User: What surface of the DUF7848 domain-containing protein does this 67-residue minibinder cover?

Target: MTQHLTDDKPEKAAPASAVAGPARGRTGEVRWARRFLVSDEGPGVPEAPVLQLVCAACGARSPAAAWDRVDVVDAWATAHADVSAGHLRYRAETVGFWRVVGVDGAEEPLAPAAPPGPLEGLCGAVTRLPGDMLASYREVTGRDLSDLMVLCEREPGHDPGDGHRGAVVDSGTYCWR

Starting binder: QDYLELDFSYDEVRRIYFAATRRLASGDLSPARRRAYRRLWRQALRILLRSGNRDRRYRIRFYNPDQ

Here is the predicted structure of the unmutated complex.
């Protein structure tokens, strides 16, 4: 028996694709499979949860990074501590993006959005570094950058002429259109 | 133009300079890739000619050859 709909890893907060529990559309039945929570893959939605550190002493915030780019926030925090005496404690914040869908995937009208929290107020465009750029980098540095996605940290609706930008390793930045 | 921007030590810039020089000398690059390596070569050379401060980091941009 399934209590949620999909063969996902996370508890009830996780995307499921699948298998719904017993589909129960009639009165008096449990509605296991009518709707379920999945990762939001809509346009303009970050393709991964967002990670950011906050200095507990001064409230300074690291660049926003994809959840698996701990290296980005680590580099920021260590640099921050180097120039700020005693700023040694940090809070990690992560934000995930989910939506509810019906068993057939039909989209329903969205309610107006509330003002976003600090990590929800991002453009959120995602890209990978181009293969030829990664090859050049490896050729001249001997290092292999992760092929993980880069998340645009600019505000929503920013000027297209400015392009996107996101943090990479250490204090590096990738800018793209 | 798309670019990846990173900071390097003086010694790392030197290594980038020699690797770009070697790659440019090989002659097996498309015109677009040759331009990309020449940009790297030029940036690194400019740093090496002006500076020897080993405590400083130097910014280099990698451009997308497909642009």
């Amino acid at each position: 028996m399934t209590q949620h709909l999909t063969d996902d890893k996370p508890e009830k907060a996780a995307p499921a694709s699948a298998v719904a529990g017993p589909a129960r559309g009639r009165t008096g039945e449990v509605r296991w499979a009518r709707r379920f929570l999945v990762s939001d893959e809509g346009p303009g939605v970050p393709e991964a949860p967002v990670l950011q550190l906050v200095c507990a002493a001064c409230g300074a915030r690291s660049p926003a990074a994809a959840w698996d780019r701990v290296d980005v926030v680590d580099a920021w925090a260590t640099a921050h501590a180097d120039v700020s005496a005693g700023h040694l404690r940090y809070r990690a914040e992560t934000v995930g993006f989910w939506r509810v869908v019906g068993v057939d995937g039909a989209e329903e009208p969205l309610a107006p959005a509330a003002p976003p929290g600090p990590l929800e107020g991002l453009c959120g465009a995602v890209t990978r570094l181009p293969g030829d750029m990664l090859a050049s980098y490896r050729e001249v540095t001997g290092r292999d950058l992760s092929d993980l996605m880069v998340l645009c940290e600019r505000e929503p609706g920013h000027d297209p002429g400015d392009g996107h930008r996101g943090a990479v390793v250490d204090s590096g930045t990738y800018c793209w259109r | 133009q798309d670019y990846l921007e990173l900071d390097f030590s003086y010694d790392e810039v030197r290594r980038i300079y020699f690797a770009a020089t070697r790659r440019l000398a090989s002659g097996d690059l498309s015109p677009a890739r040759r331009r990309a390596y020449r940009r790297l070569w030029r940036q690194a050379l400019r740093i090496l000619l002006r500076s020897g401060n080993r405590d400083r980091r130097y910014r280099i941009r990698f451009y997308n050859p497909d642009q």

Model: It covers a target helix spanning Asp132 to Thr141, the strands and turn from Val168 to Trp176, and nearby loops. Every target residue discussed is numbered above 100, so lower numbers always mean the binder. All structures and outcomes here are computed predictions, not laboratory measurements. Each candidate is built on the best design so far, the baseline, and compared with it.

User: Binder Tyr3 pairs its backbone with target Cys175 and rests against it, while Glu12 forms a salt bridge with Arg143. Is binding gained or reduced with Y3G+E12R?

Model: Reduced sharply, by prediction. No reliable bound arrangement emerges. Glycine may loosen the strand, and Arg12 may repel Arg143, but their effects cannot be separated.

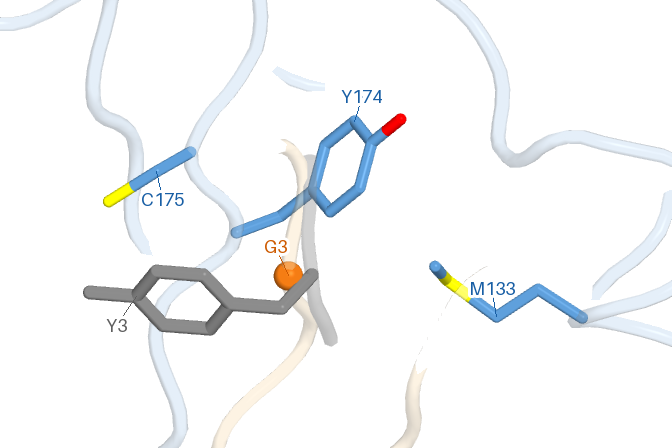
Y3G near Met133, Tyr174 and Cys175, with the old side chain gray, the new orange and target residues blue. Throughout, dashed lines are the polar contacts of just the one model drawn; the text goes by what most predictions agree on, which may be fewer bonds.

User: On the binder's strands, Leu6 touches Tyr137 and Gly172, and Phe62 touches Tyr137 and Val140. Does L6V+F62L compromise binding relative to the baseline?

Model: Yes, predicted binding suffers badly. Val6 keeps only Tyr137, Leu62 just grazes the target, and binder Ile16 and Tyr37 lose contacts too. The smaller side chains probably leave the target helix poorly covered.

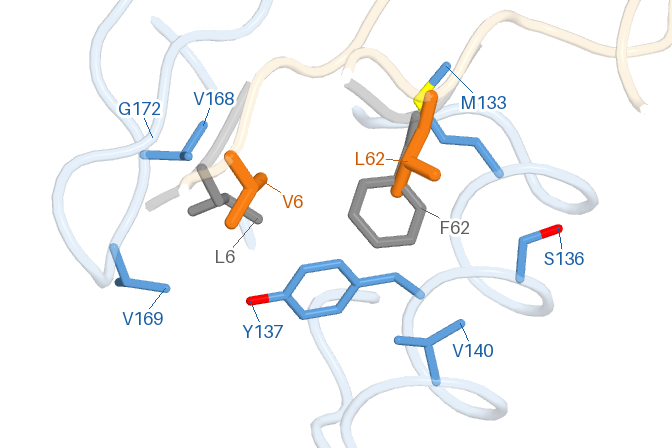
L6V+F62L near target Met133, Tyr137, Val140 and Gly172.

User: Glu5 pairs its backbone with Thr173, and Pro65, in a loop, meets Asp132. Is E5R+P65Q neutral as far as binding goes?

Model: No, it is predicted to be detrimental. Arg5 adds a hydrogen bond to Thr173, and Gln65's backbone adds one to Asp132, while Ile16 leaves Thr141. Lost packing or the loss of proline's rigidity may outweigh the new bonds.

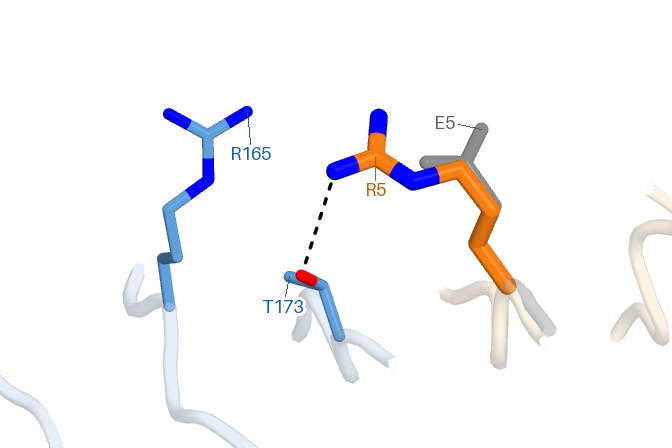
E5R near target Arg165 and Thr173.

User: Arg14 and Thr21, on the binder's first helix, have no lasting target contact. Give me a call on R14E+T21S: keep, cut, or indifferent?

Model: Keep; predicted binding improves, and this candidate becomes the baseline. Neither new residue engages the target, so direct contacts do not explain the gain.

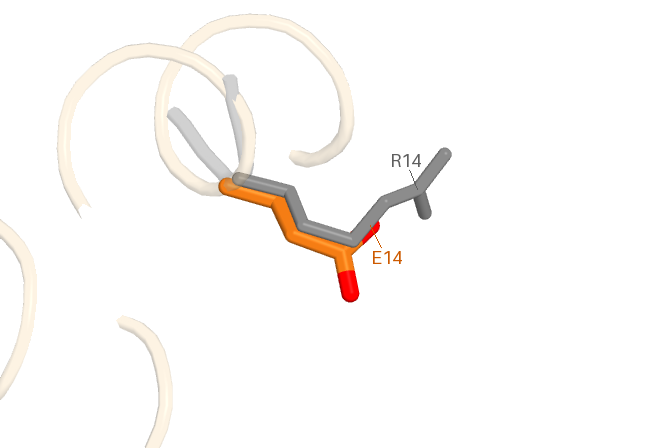
R14E, with no target residue close enough to draw.

User: Asp2, in the opening loop, lies against Tyr174 and Trp176 and hydrogen-bonds to Arg177's backbone. Phe8, on the first strand, touches Thr141. Is binding gained or reduced with D2G+F8L?

Model: Greatly reduced in the model. Gly2 loses the hydrogen bond and only brushes the target, while Leu8 disengages. Both ends of the strand seem to lose their hold, despite a new salt bridge from binder Arg33 to Glu139.

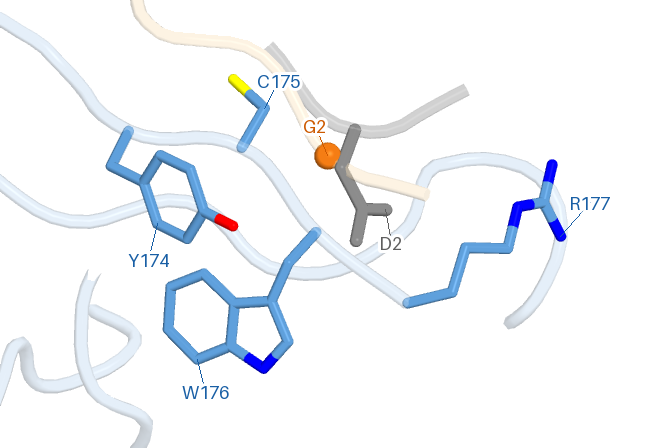
D2G near target Tyr174, Cys175, Trp176 and Arg177.

User: Arg23, on the first helix, forms a salt bridge with Glu139. Tyr37, on the second, hydrogen-bonds to that glutamate and touches Ser136 and Val140. Does R23T+Y37A compromise binding?

Model: Yes, it is expected to. Thr23 scarcely reaches Glu139, Ala37 makes no stable contact, and Ile16 slips off Thr141. These shorter side chains likely cannot span the gap to the target helix.

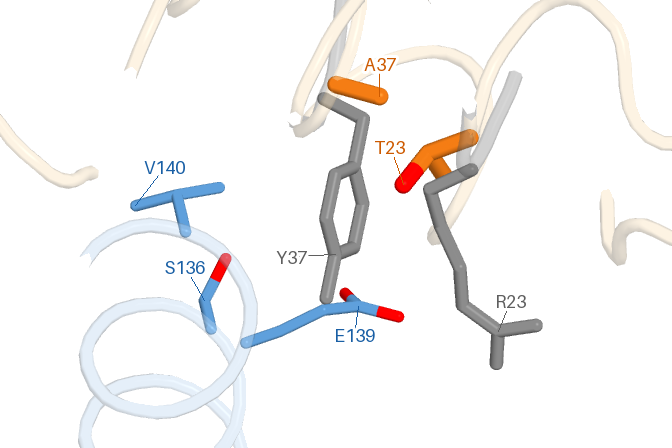
R23T+Y37A near target Ser136, Glu139 and Val140.

User: Leu6 sits against Tyr137 and Gly172, while Arg33, on the second helix, grazes Asp132. Is L6Y+R33K a neutral change?

Model: Yes, about neutral by prediction, so the baseline stays. Tyr6 keeps leucine's contacts, adds Leu145 and Asp170, and hydrogen-bonds to Val169's backbone. Lys33 forms a salt bridge with Asp132. Position 6 apparently has room for a ring, though the extra contacts bring no clear net benefit.

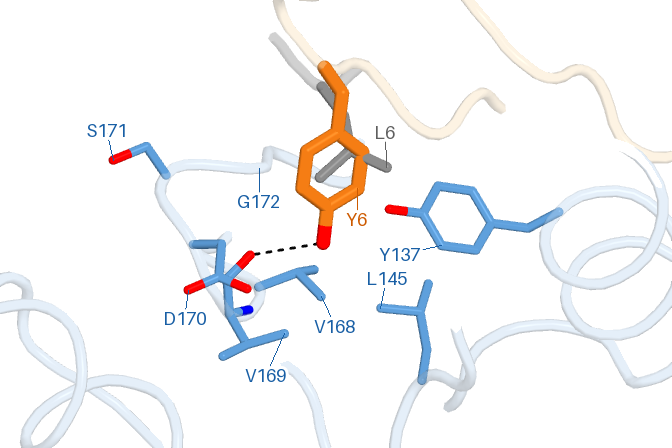
L6Y near target Tyr137, Leu145, Val169, Asp170 and Gly172.

User: Leu4, on the first strand, nestles among Met133, Val168 and Tyr174, and Glu12 pairs with Arg143. What is the call on L4R+E12W: keep, cut, or indifferent?

Model: Cut; computed binding is far worse. The binder cannot be placed with confidence. Plausibly, arginine forces a charge into a hydrophobic patch, while tryptophan removes the acidic partner of Arg143.

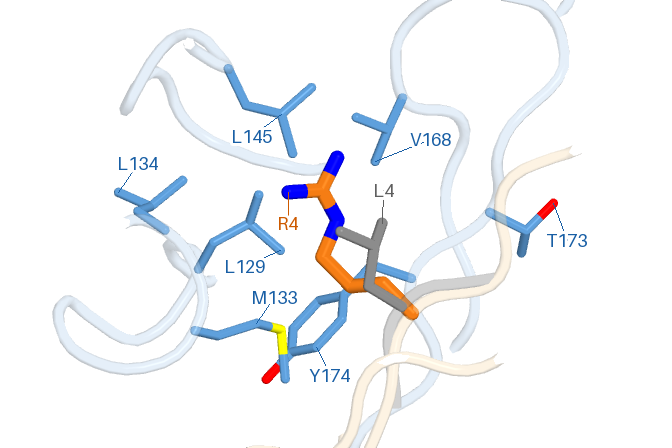
L4R laid onto the earlier design's pose, near target Met133, Val168 and Tyr174.

User: Glu5 pairs with Thr173's backbone. Strand residue Asp7 and loop residue Gly52 have no stable target contact, and Asp66, in the tail, sits close to the like-charged Asp132. Is binding gained or reduced with E5Q+D7P+G52S+D66S?

Model: Gained, by prediction, and this becomes the baseline. Gln5 keeps the pairing, Pro7 meets Asp170, Ser52 stays off the target, and Ser66 hydrogen-bonds to Asp132. Leu6 trades Gly172 for Val169. Shedding negative charge near the target's aspartates may help, though no single replacement can take the credit.

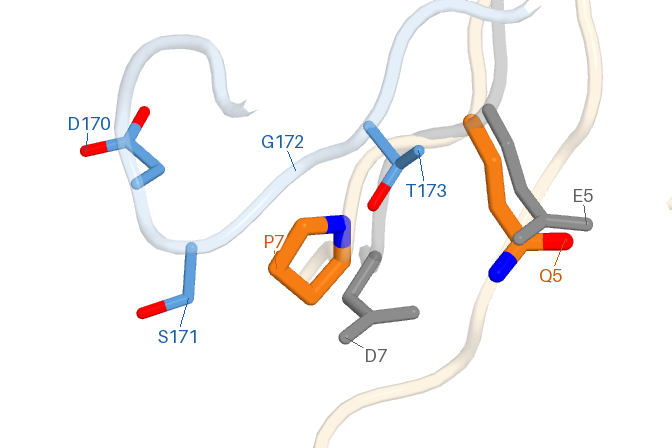
E5Q+D7P near target Asp170, Ser171, Gly172 and Thr173.

User: Asp2 holds Trp176 and Arg177's backbone, and Ile16, on the first helix, covers Val140 and Thr141. Does D2M+I16V compromise binding relative to this baseline?

Model: Yes, severely in the model. Met2 touches Pro130, Tyr174 and Trp176 but lacks the hydrogen bond, and Val16 reaches only Val140. The added nonpolar contact apparently cannot offset those losses.

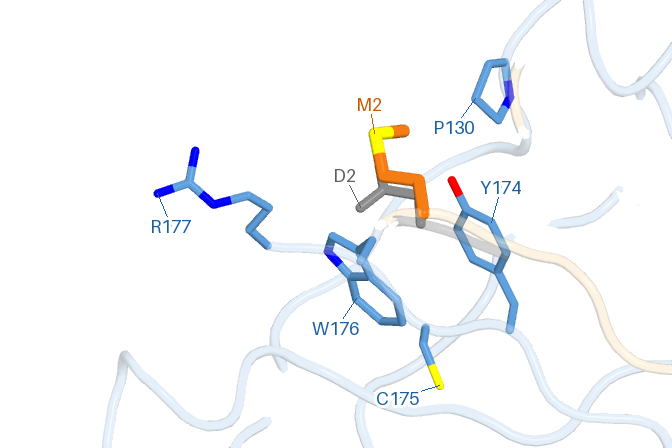
D2M near target Pro130, Tyr174, Trp176 and Arg177.

User: Asp2 has those same partners, Gln5 pairs with Thr173, Phe62 covers Tyr137 and Val140, and Pro65 meets Asp132. Is D2T+Q5M+F62D+P65K neutral?

Model: No, it is predicted to be highly detrimental. There is no trustworthy complex from which to read contacts. A charge replacing Phe62 against nonpolar surface is one suspect, but the other replacements may contribute.

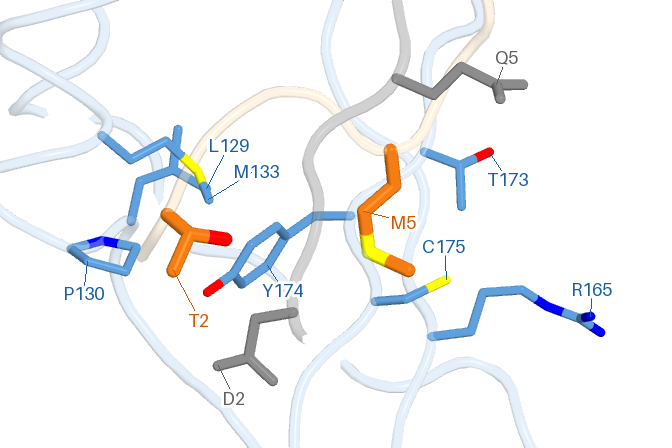
D2T+Q5M laid onto the earlier design's pose, near target Pro130, Thr173, Tyr174 and Cys175.

User: Tyr3 pairs with Cys175, Leu4 touches Val168 and Tyr174, Phe8 meets Thr141, and Ser66 bonds to Asp132. Keep, cut, or indifferent on Y3N+L4V+F8L+S66N?

Model: Cut; expected binding falls steeply. The model settles on no dependable placement. Shrinking three side chains along the first strand may remove packing that supports its pairing with the target.

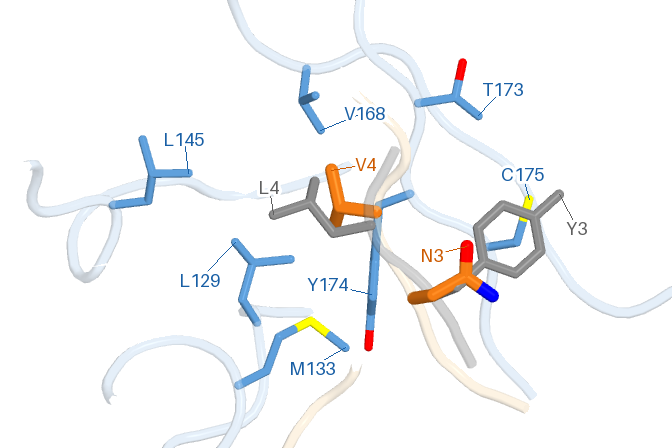
Y3N+L4V laid onto the earlier design's pose, near target Val168, Tyr174 and Cys175.

User: Terminal Gln1 has no steady partner. From the helices, Ala20 skims Val140 and Leu40 rests on it, while Phe62 covers it and Tyr137. Is binding gained or reduced with Q1M+A20L+L40R+F62L?

Model: Reduced, by prediction. Met1, Leu20 and Arg40 make no lasting contact, and Leu62 only brushes Met133 and Tyr137. The first strand gains contacts, but Ile16, Ala19 and Tyr37 each lose some. The hydrophobic cluster around Val140 is probably disturbed.

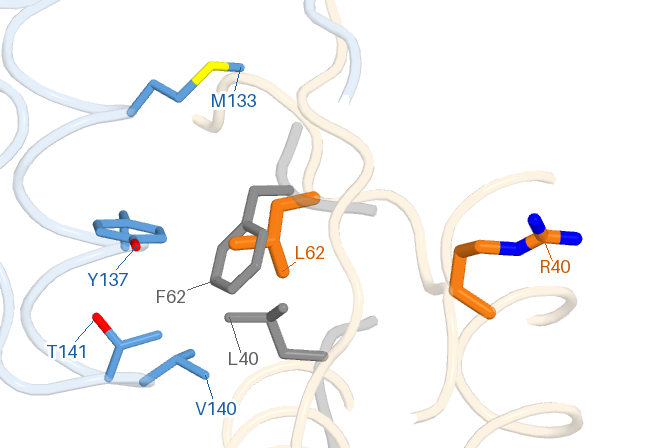
L40R+F62L near target Met133, Tyr137, Val140 and Thr141.

User: Glu12 forms its salt bridge with Arg143, and Asn64, in the tail, touches Pro130. Does E12D+N64V compromise binding?

Model: Yes, the predicted loss is large. Val64 still touches Pro130, but Asp12 loses the bridge, and contacts from Leu6, Pro7 and Ser66 drop away. Aspartate keeps the charge yet is one carbon shorter, so reach may matter, although Val64 could share the blame.

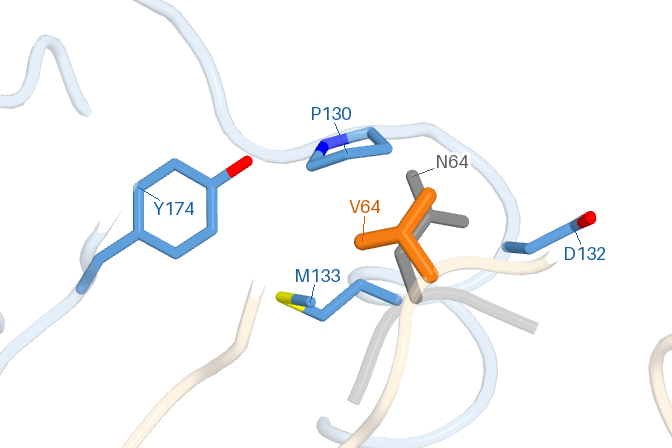
N64V near target Pro130, Asp132, Met133 and Tyr174.

User: Tyr3 and Gln5 pair with Cys175 and Thr173, Ala20 skims Val140, and Asn64 meets Pro130. Is Y3F+Q5D+A20S+N64H neutral for binding?

Model: No, it is detrimental in the model. All four positions keep their contacts. Ser66 loses its bond to Asp132, while binder Arg59 gains one to Ser171's backbone. That exchange explains little, though aspartate's general reluctance to form strands may play a part.

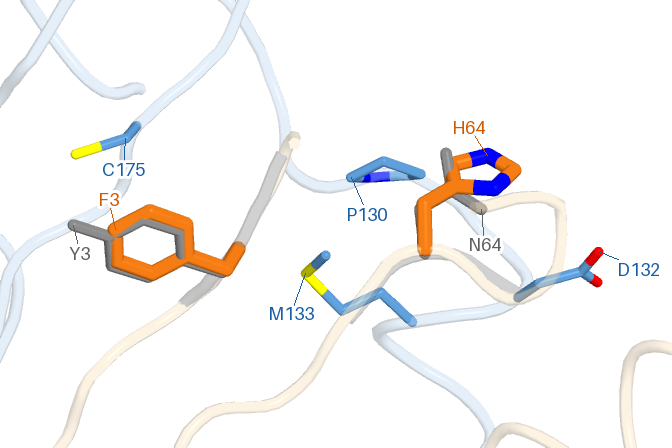
Y3F+N64H near target Pro130, Asp132, Met133 and Cys175.

User: Asp2 touches Trp176 and bonds to Arg177's backbone, and Ala19, on the first helix, rests on Val140. Give me a call on D2N+A19G: keep, cut, or indifferent?

Model: Cut; predicted binding worsens greatly. Asn2 keeps both interactions and adds Tyr174, while Gly19 hardly reaches Val140. Glycine may cost packing and helix stability, or the charge at position 2 may matter beyond its hydrogen bond.

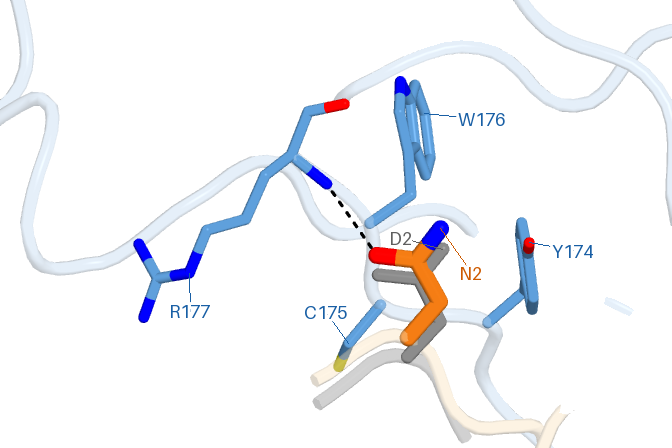
D2N near target Tyr174, Cys175, Trp176 and Arg177.

User: Which design comes out best overall?

Model: The one carrying R14E+T21S and E5Q+D7P+G52S+D66S. It is predicted to bind far better than the start, with a confidently modelled interface.

Final binder: QDYLQLPFSYDEVERIYFAASRRLASGDLSPARRRAYRRLWRQALRILLRSSNRDRRYRIRFYNPSQ

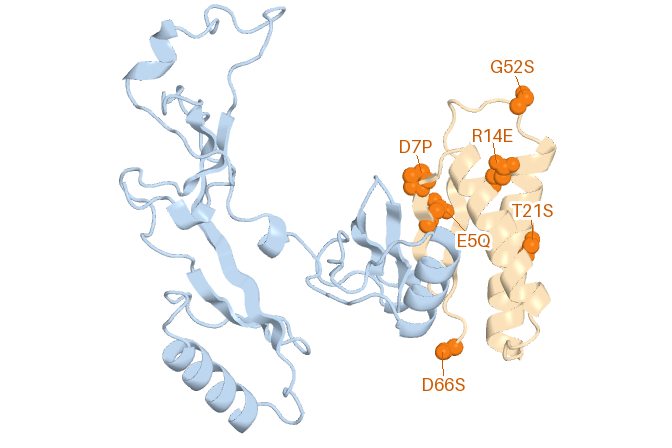
The whole final complex, with the target pale blue, the binder pale orange and side chains that differ from the start as orange spheres.

User: What does this target want from a binder?

Model: The predictions favor a binder strand whose positions 3 and 5 pair with the backbones of target Cys175 and Thr173. Bulky, largely hydrophobic side chains support it: Tyr3, Leu4, Phe8, and leucine or possibly tyrosine at 6. They also favor enclosing target Val140 with Ile16, Ala19, Tyr37, Leu40 and Phe62, whose ring meets Tyr137 as well.

Around that core, they favor Asp2 beside Trp176 and Arg177, a glutamate at 12 long enough to reach Arg143, and uncharged residues such as Pro7 and Ser66 facing Asp170 and Asp132.

Because replacements always come in groups, each positional preference is an inference. Taken together, the predictions argue against shrinking the packing side chains, putting charge at 4, 40 or 62, placing glycine at contact positions, or exchanging Asp2 or Glu12, even for close chemical relatives.